# Fitting a nanobody to an Rrf2 family regulator

The target, an Rrf2 family transcriptional regulator from Bacillota: MISTKGRYSIRILLDLAEHRNGGYIPMKEVAARQDISLKYIEKLMPALKAAGFIESVHGIGGGYRLAREPETYTLWDILLRSEGDLAPVSCLKDGAGACARAADCRTLPVWEGYYRVTREYFSGVTLADLMSLPQGDNYVI

The starting binder, a 115-residue nanobody: QLQLVESGGGLVQAGGSMRLSCAASRNIAYFHMGWHRQAPGKQRELVAKIVGDTTDYADSVKGRFTISRDNTKNTVYLQMNSLKVEDTAVYYCAASKPLLMEEYWGQGTQVTVSS

The two are predicted to dock like this:
Amino acid sequence: MISTKGRYSIRILLDLAEHRNGGYIPMKEVAARQDISLKYIEKLMPALKAAGFIESVHGIGGGYRLAREPETYTLWDILLRSEGDLAPVSCLKDGAGACARAADCRTLPVWEGYYRVTREYFSGVTLADLMSLPQGDNYVI
Amino acid sequence: QLQLVESGGGLVQAGGSMRLSCAASRNIAYFHMGWHRQAPGKQRELVAKIVGDTTDYADSVKGRFTISRDNTKNTVYLQMNSLKVEDTAVYYCAASKPLLMEEYWGQGTQVTVSS
């Protein structure tokens, strides 16, 4: 299921997309803008880098940036790589094989439907789509 | 704006095959793309959809129809095999971004299956 890891990974990548300028963005700036502790961002970055979502440079003037265009990042891919698994129940996890209780479980079709709809929805949402949404600061709420 | 133009419809004998094309005016790689149809006197129904690598089909067409996409041509296809008289309808291409509440439709192409 979706946790703080997934939600913050989206916010971090969106921040990098919105402040994209050809250079590298210091982690401290992302932390400040997103109100996420620097320590927690440091826990998330290895998975995002291993997934090929970000590039990094150490030292003075170093930081992070998106590895590719924002329109090529789906929320499904971001969530899957940050959470590791998005199956709503263990029987639907990759490598689960045939669940011994699947034939007897009347609710399994519900979870299969949920998983399919969720995958379809997130596969059609990109960082570029999120960048086009109105920010809350632009409206009186 | 996204423009969608269907082509490939026409008259075909039952048991025959036909491929519909939907040309998009820009990149559709991450849209929810679908084919719908509306037979005379009936409500429009979803026939097939594709989002990313995921496809899904109405029960009435499973095993006979295949949706596919060529992102280099910004085109979605519907391969229709083993056509039945019941498949006679106007077929519409649709594209959506539900988060953005964007929905786009083509003008439709007539498919007529004769016995």

The site is a largely helical patch. In the binder's CDR1 loop, Y30 rests against target E71, T72, T74 and T126. In CDR2, K49 forms a salt bridge with target E120, which V51 and T54 also touch. In CDR3, K97 pairs with target D129, while L99 and L100 meet target L133.

Numbering runs sequentially along each chain, without an antibody scheme, and residues are the binder's unless marked as the target's. Every structure and outcome here comes from computational prediction rather than measurement.

## CDR2 and the target's charged helix

Q: Does T54V improve the fit to the target?

A: Yes, predicted binding improves. T54 touches target E120, while valine lies against target R119 as well. Trading a hydroxyl for a methyl probably suits the hydrocarbon stems of these charged side chains. This variant becomes the working design, the baseline until another trial beats it.

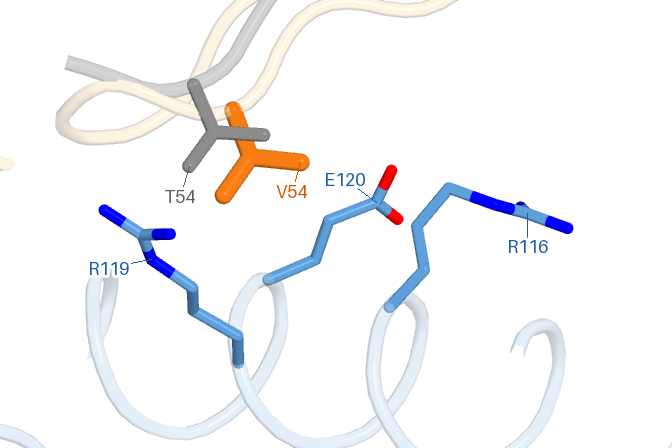
T54V beside target R116, R119 and E120, with the old side chain gray, the new one orange and target residues blue. Here and below, any dashes link polar atoms that lie close in one sampled model; the text goes by what most predictions agree on, which may be fewer bonds.

Q: Is there any binding penalty from D56S?

A: None is predicted, and no bonus either. Both side chains only graze target R116, which may be why the lost charge matters little. D56 stays.

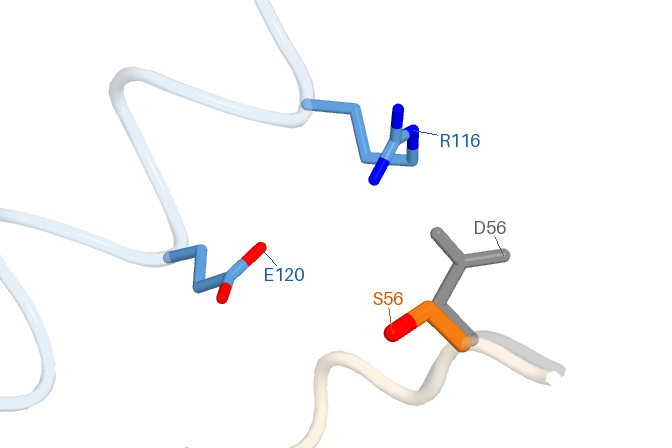
D56S with target R116 and E120.

## CDR1 and its neighboring loops

Q: Say we put H32Y into the binder. Gain, loss or no real change?

A: A large predicted gain. H32 only brushes target E120, Y121 and G124. Tyrosine settles against target Y121 and G124 and hydrogen-bonds to the Y121 backbone. Its longer reach seems to close a gap, outweighing the contact that L99 loses with target V125. Y32 joins the working design.

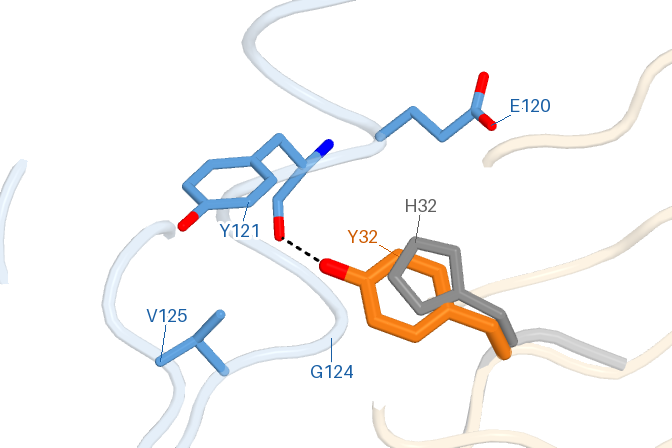
H32Y with target E120, Y121, G124 and V125.

Q: True or false: Y32Q, V51Y and T55D together favor binding.

A: False; they are predicted to disfavor it strongly. The binder can no longer be placed reliably, so its new contacts are unknown. Glutamine removes the ring lying against target Y121, and tyrosine may crowd the spot where V51 meets target E120 and S123, but no single replacement can be blamed.

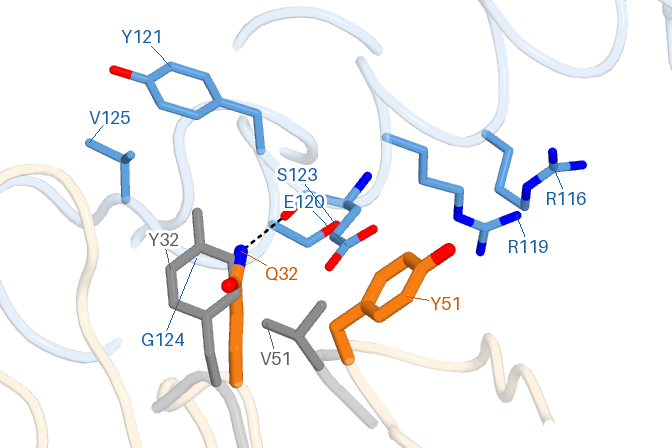
Y32Q and V51Y with target residues including E120, Y121, S123 and G124.

Q: How do Y32H, T55I and M101K affect affinity?

A: Predicted affinity decreases. Histidine gives up the hydrogen bond to target Y121, and D56 now sits near the like charge of target E120. I55 keeps a backbone hydrogen bond to target R116, and position 101 has no lasting contact either way. Undoing H32Y is the likeliest cause, given its effect alone.

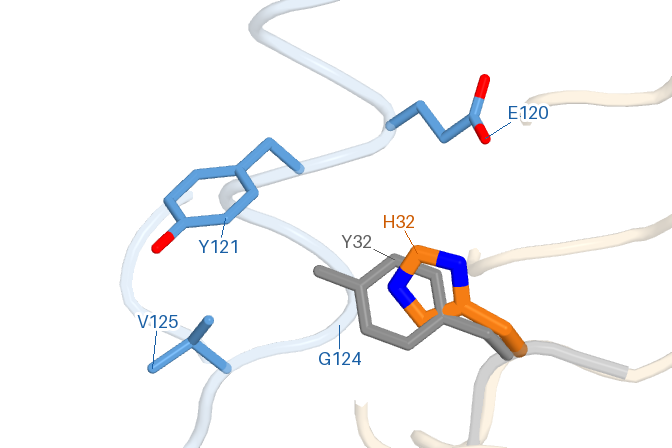
Y32H with target E120, Y121, G124 and V125.

Q: Does Y30D hurt binding?

A: Yes, it hurts modelled binding. Aspartate keeps the contact with target T126 but loses target E71, T72 and T74. It also brings a negative charge near target D129, while D56 again approaches target E120. Lost packing and repulsion probably both contribute.

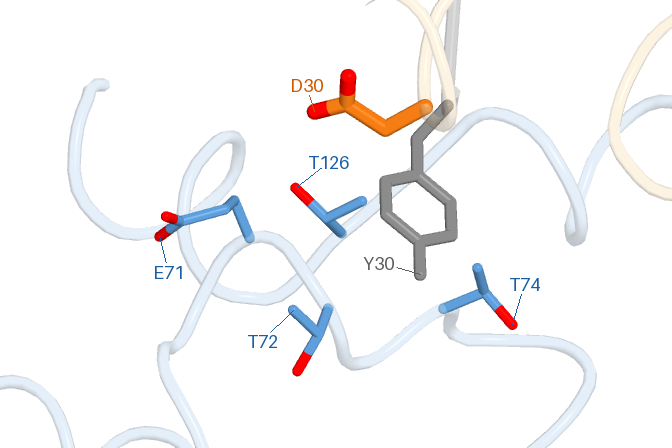
Y30D with target E71, T72, T74 and T126.

## Across the three loops

Q: Do Y32E, V51E and L99Y make the surfaces more complementary?

A: No, predicted binding worsens sharply, and no dependable arrangement emerges. Two uncharged contact residues become acids near target E120, which could cause repulsion, and a bulkier ring replaces the leucine touching target L133. Their effects cannot be separated.

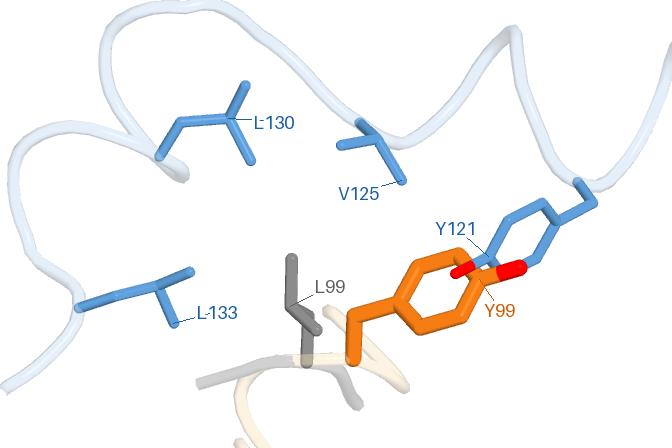
L99Y, overlaid on the working design's pose, with target Y121, V125, L130 and L133.

Q: Does I28V carry a binding penalty?

A: The prediction shows neither penalty nor bonus. This CDR1 position makes no consistent contact with the target as either residue, so trimming one carbon probably leaves the interface alone. I28 stays.

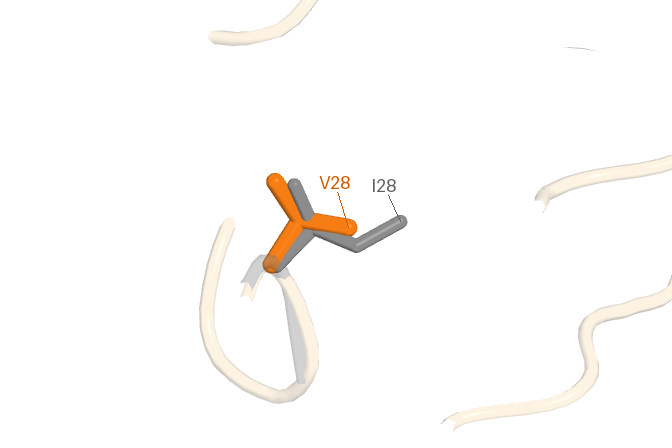
I28V, with no target residue near enough to draw.

Q: Suppose we combine G52Y, D53S and K97E. Gain, loss or neither?

A: A large predicted loss, with the binder's placement left uncertain. In the working design, D53 forms a salt bridge with target R119, and K97 another with target D129. Removing one charge and reversing the other plausibly costs both. A ring at position 52, beside target S123, may also contribute.

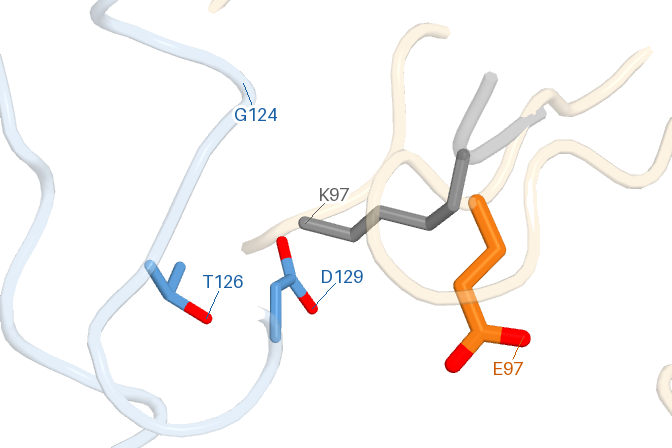
K97E, overlaid on the working design's pose, with target G124, T126 and D129.

Q: True or false: N27D, Y30W and Y32R favor binding relative to the working design.

A: False; computed binding is far weaker. Position 27 loses its hydrogen bond to target E71, perhaps because two acids repel. W30 keeps the old contacts and adds a hydrogen bond to that glutamate's backbone. R32 still bonds to target Y121 but lacks the ring's packing, and K97 loses its bond to the backbone of target G124. Any of the three replacements could share the blame.

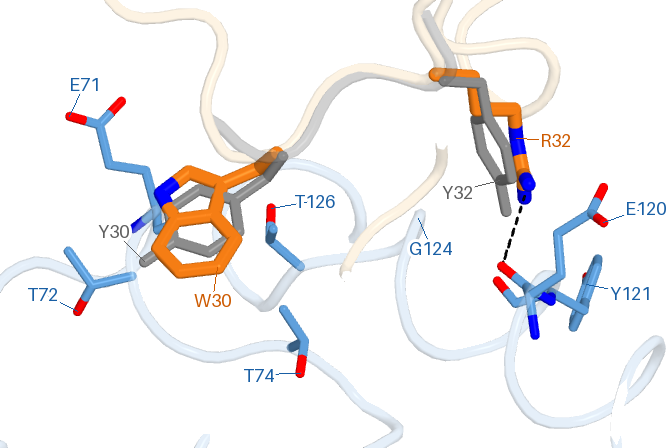
Y30W and Y32R with target residues including E71, T74, Y121 and G124.

## Along the target from R116 to G124

Q: What do I28V, G52V and T55D do to affinity?

A: Predicted affinity increases. V52 sits against target S123, which glycine hardly reaches. D55 keeps the backbone hydrogen bond to target R116 and adds a salt bridge with it. Since I28V alone changes little, the benefit probably comes from one or both CDR2 replacements. All three enter the working design.

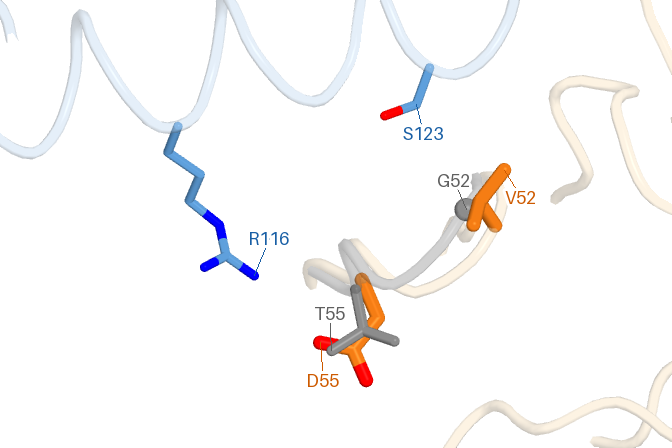
T55D and G52V with target R116 and S123.

Q: Do Y32H, D55I and M101G hurt binding?

A: Yes, they are predicted to hurt it. H32 leans on target E120 instead of Y121 and G124, and I55 loses the salt bridge to target R116 while keeping the backbone bond. Both losses may matter. Position 101 still has no regular partner.

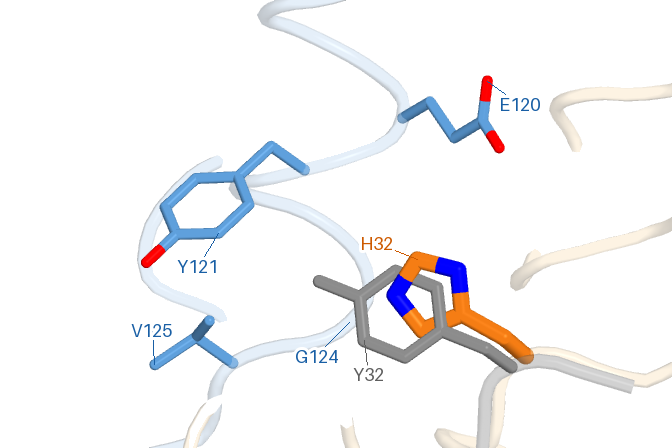
Y32H beside target E120, Y121, G124 and V125.

Q: Do Y32W, D53Q and V54T improve the fit?

A: No, modelled binding becomes much worse. Tryptophan touches target E120 and Y121 but lacks tyrosine's hydrogen bond. Positions 53 and 54 both let go of target R119. Nearby, D55 loses its backbone bond to target R116 and K49 its packing against target E120, suggesting a wider loosening of CDR2.

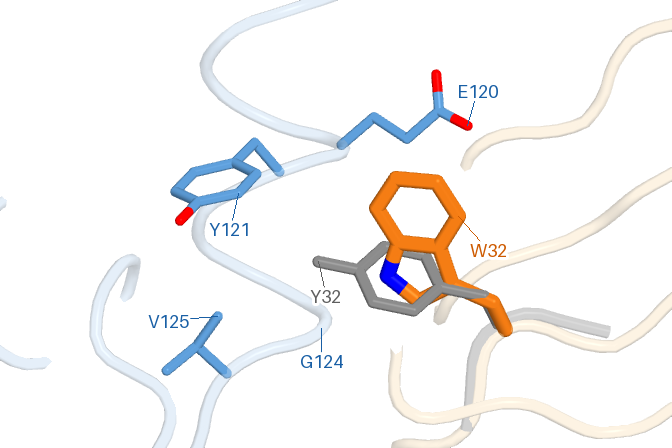
Y32W with target E120, Y121, G124 and V125.

Q: Any penalty from Y30F, Y32R and V52F?

A: Yes, a large predicted penalty. Both phenylalanines keep their predecessors' contacts, whereas R32 only skims target E120 and Y121, with no hydrogen bond. That points to position 32, although this trial does not isolate it.

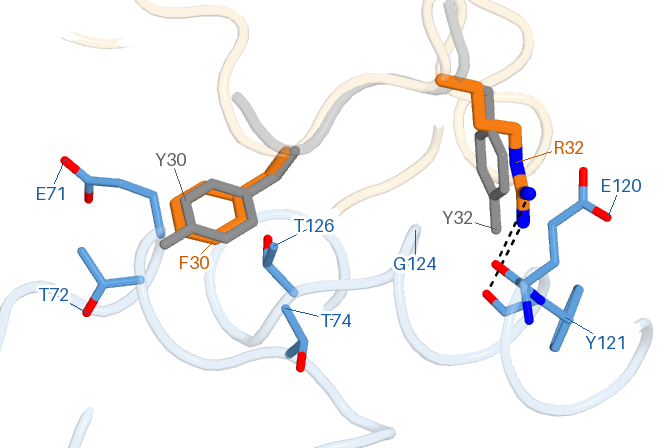
Y30F and Y32R with target residues including E71, T74, E120 and Y121.

Q: Say we make Y32T alone. Gain, loss or no real change?

A: A large loss in predicted binding. Threonine holds no stable contact, presumably being too short to reach target Y121 and G124. L99 regains target V125, but that does not compensate.

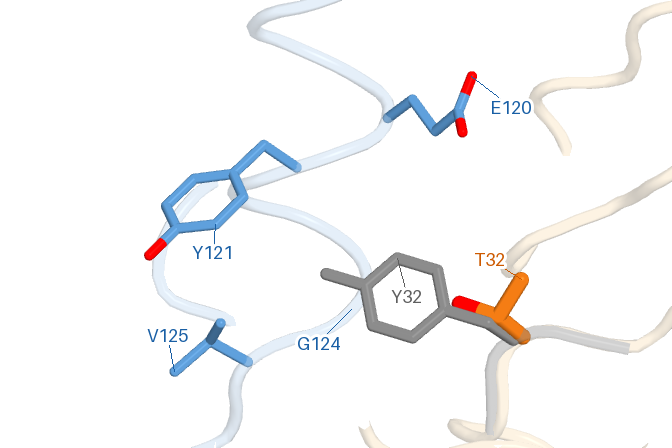
Y32T with target E120, Y121, G124 and V125.

## CDR2 and CDR3

Q: True or false: D55G, K97G and L100I favor binding.

A: False; they strongly disfavor it in the prediction, which offers no trustworthy bound arrangement. The glycines remove side chains that form salt bridges with target R116 and D129, and may loosen their loops. L100I reshapes a residue touching target D129, S132 and L133. The lost charges are a plausible but unconfirmed cause.

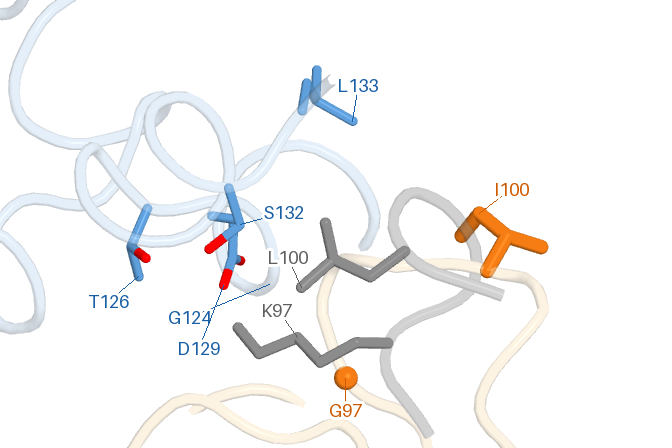
L100I and K97G, overlaid on the working design's pose, with target G124, T126, D129, S132 and L133.

## The whole interface

The best design carries I28V, H32Y, G52V, T54V and T55D. It is predicted to bind far better than the starting nanobody, with a confidently modelled interface.

Its sequence: QLQLVESGGGLVQAGGSMRLSCAASRNVAYFYMGWHRQAPGKQRELVAKIVVDVDDYADSVKGRFTISRDNTKNTVYLQMNSLKVEDTAVYYCAASKPLLMEEYWGQGTQVTVSS

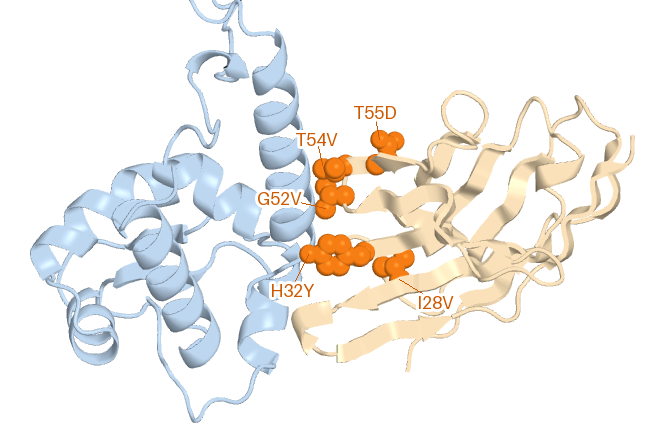
The final complex, with the target pale blue, the binder pale orange and side chains that differ from the start as orange spheres.

The predictions most clearly favor tyrosine at position 32, where it both covers target Y121 and G124 and hydrogen-bonds to the backbone. Histidine and threonine do worse in direct comparisons, while other alternatives appear only in combinations, all unfavorable. Position 30 seems to suit an aromatic ring spanning target E71, T72, T74 and T126.

In CDR2, the favored design has compact hydrophobic side chains at 51, 52 and 54, with the firmest evidence for V54. Complementary charges surround them: K49 for target E120, D53 for target R119 and D55 for target R116. In CDR3, it keeps K97 opposite target D129 and leucines at 99 and 100 against target L133. The predictions argue against replacing Y32, putting an acid at position 30, or combining replacements that strip away these salt bridges.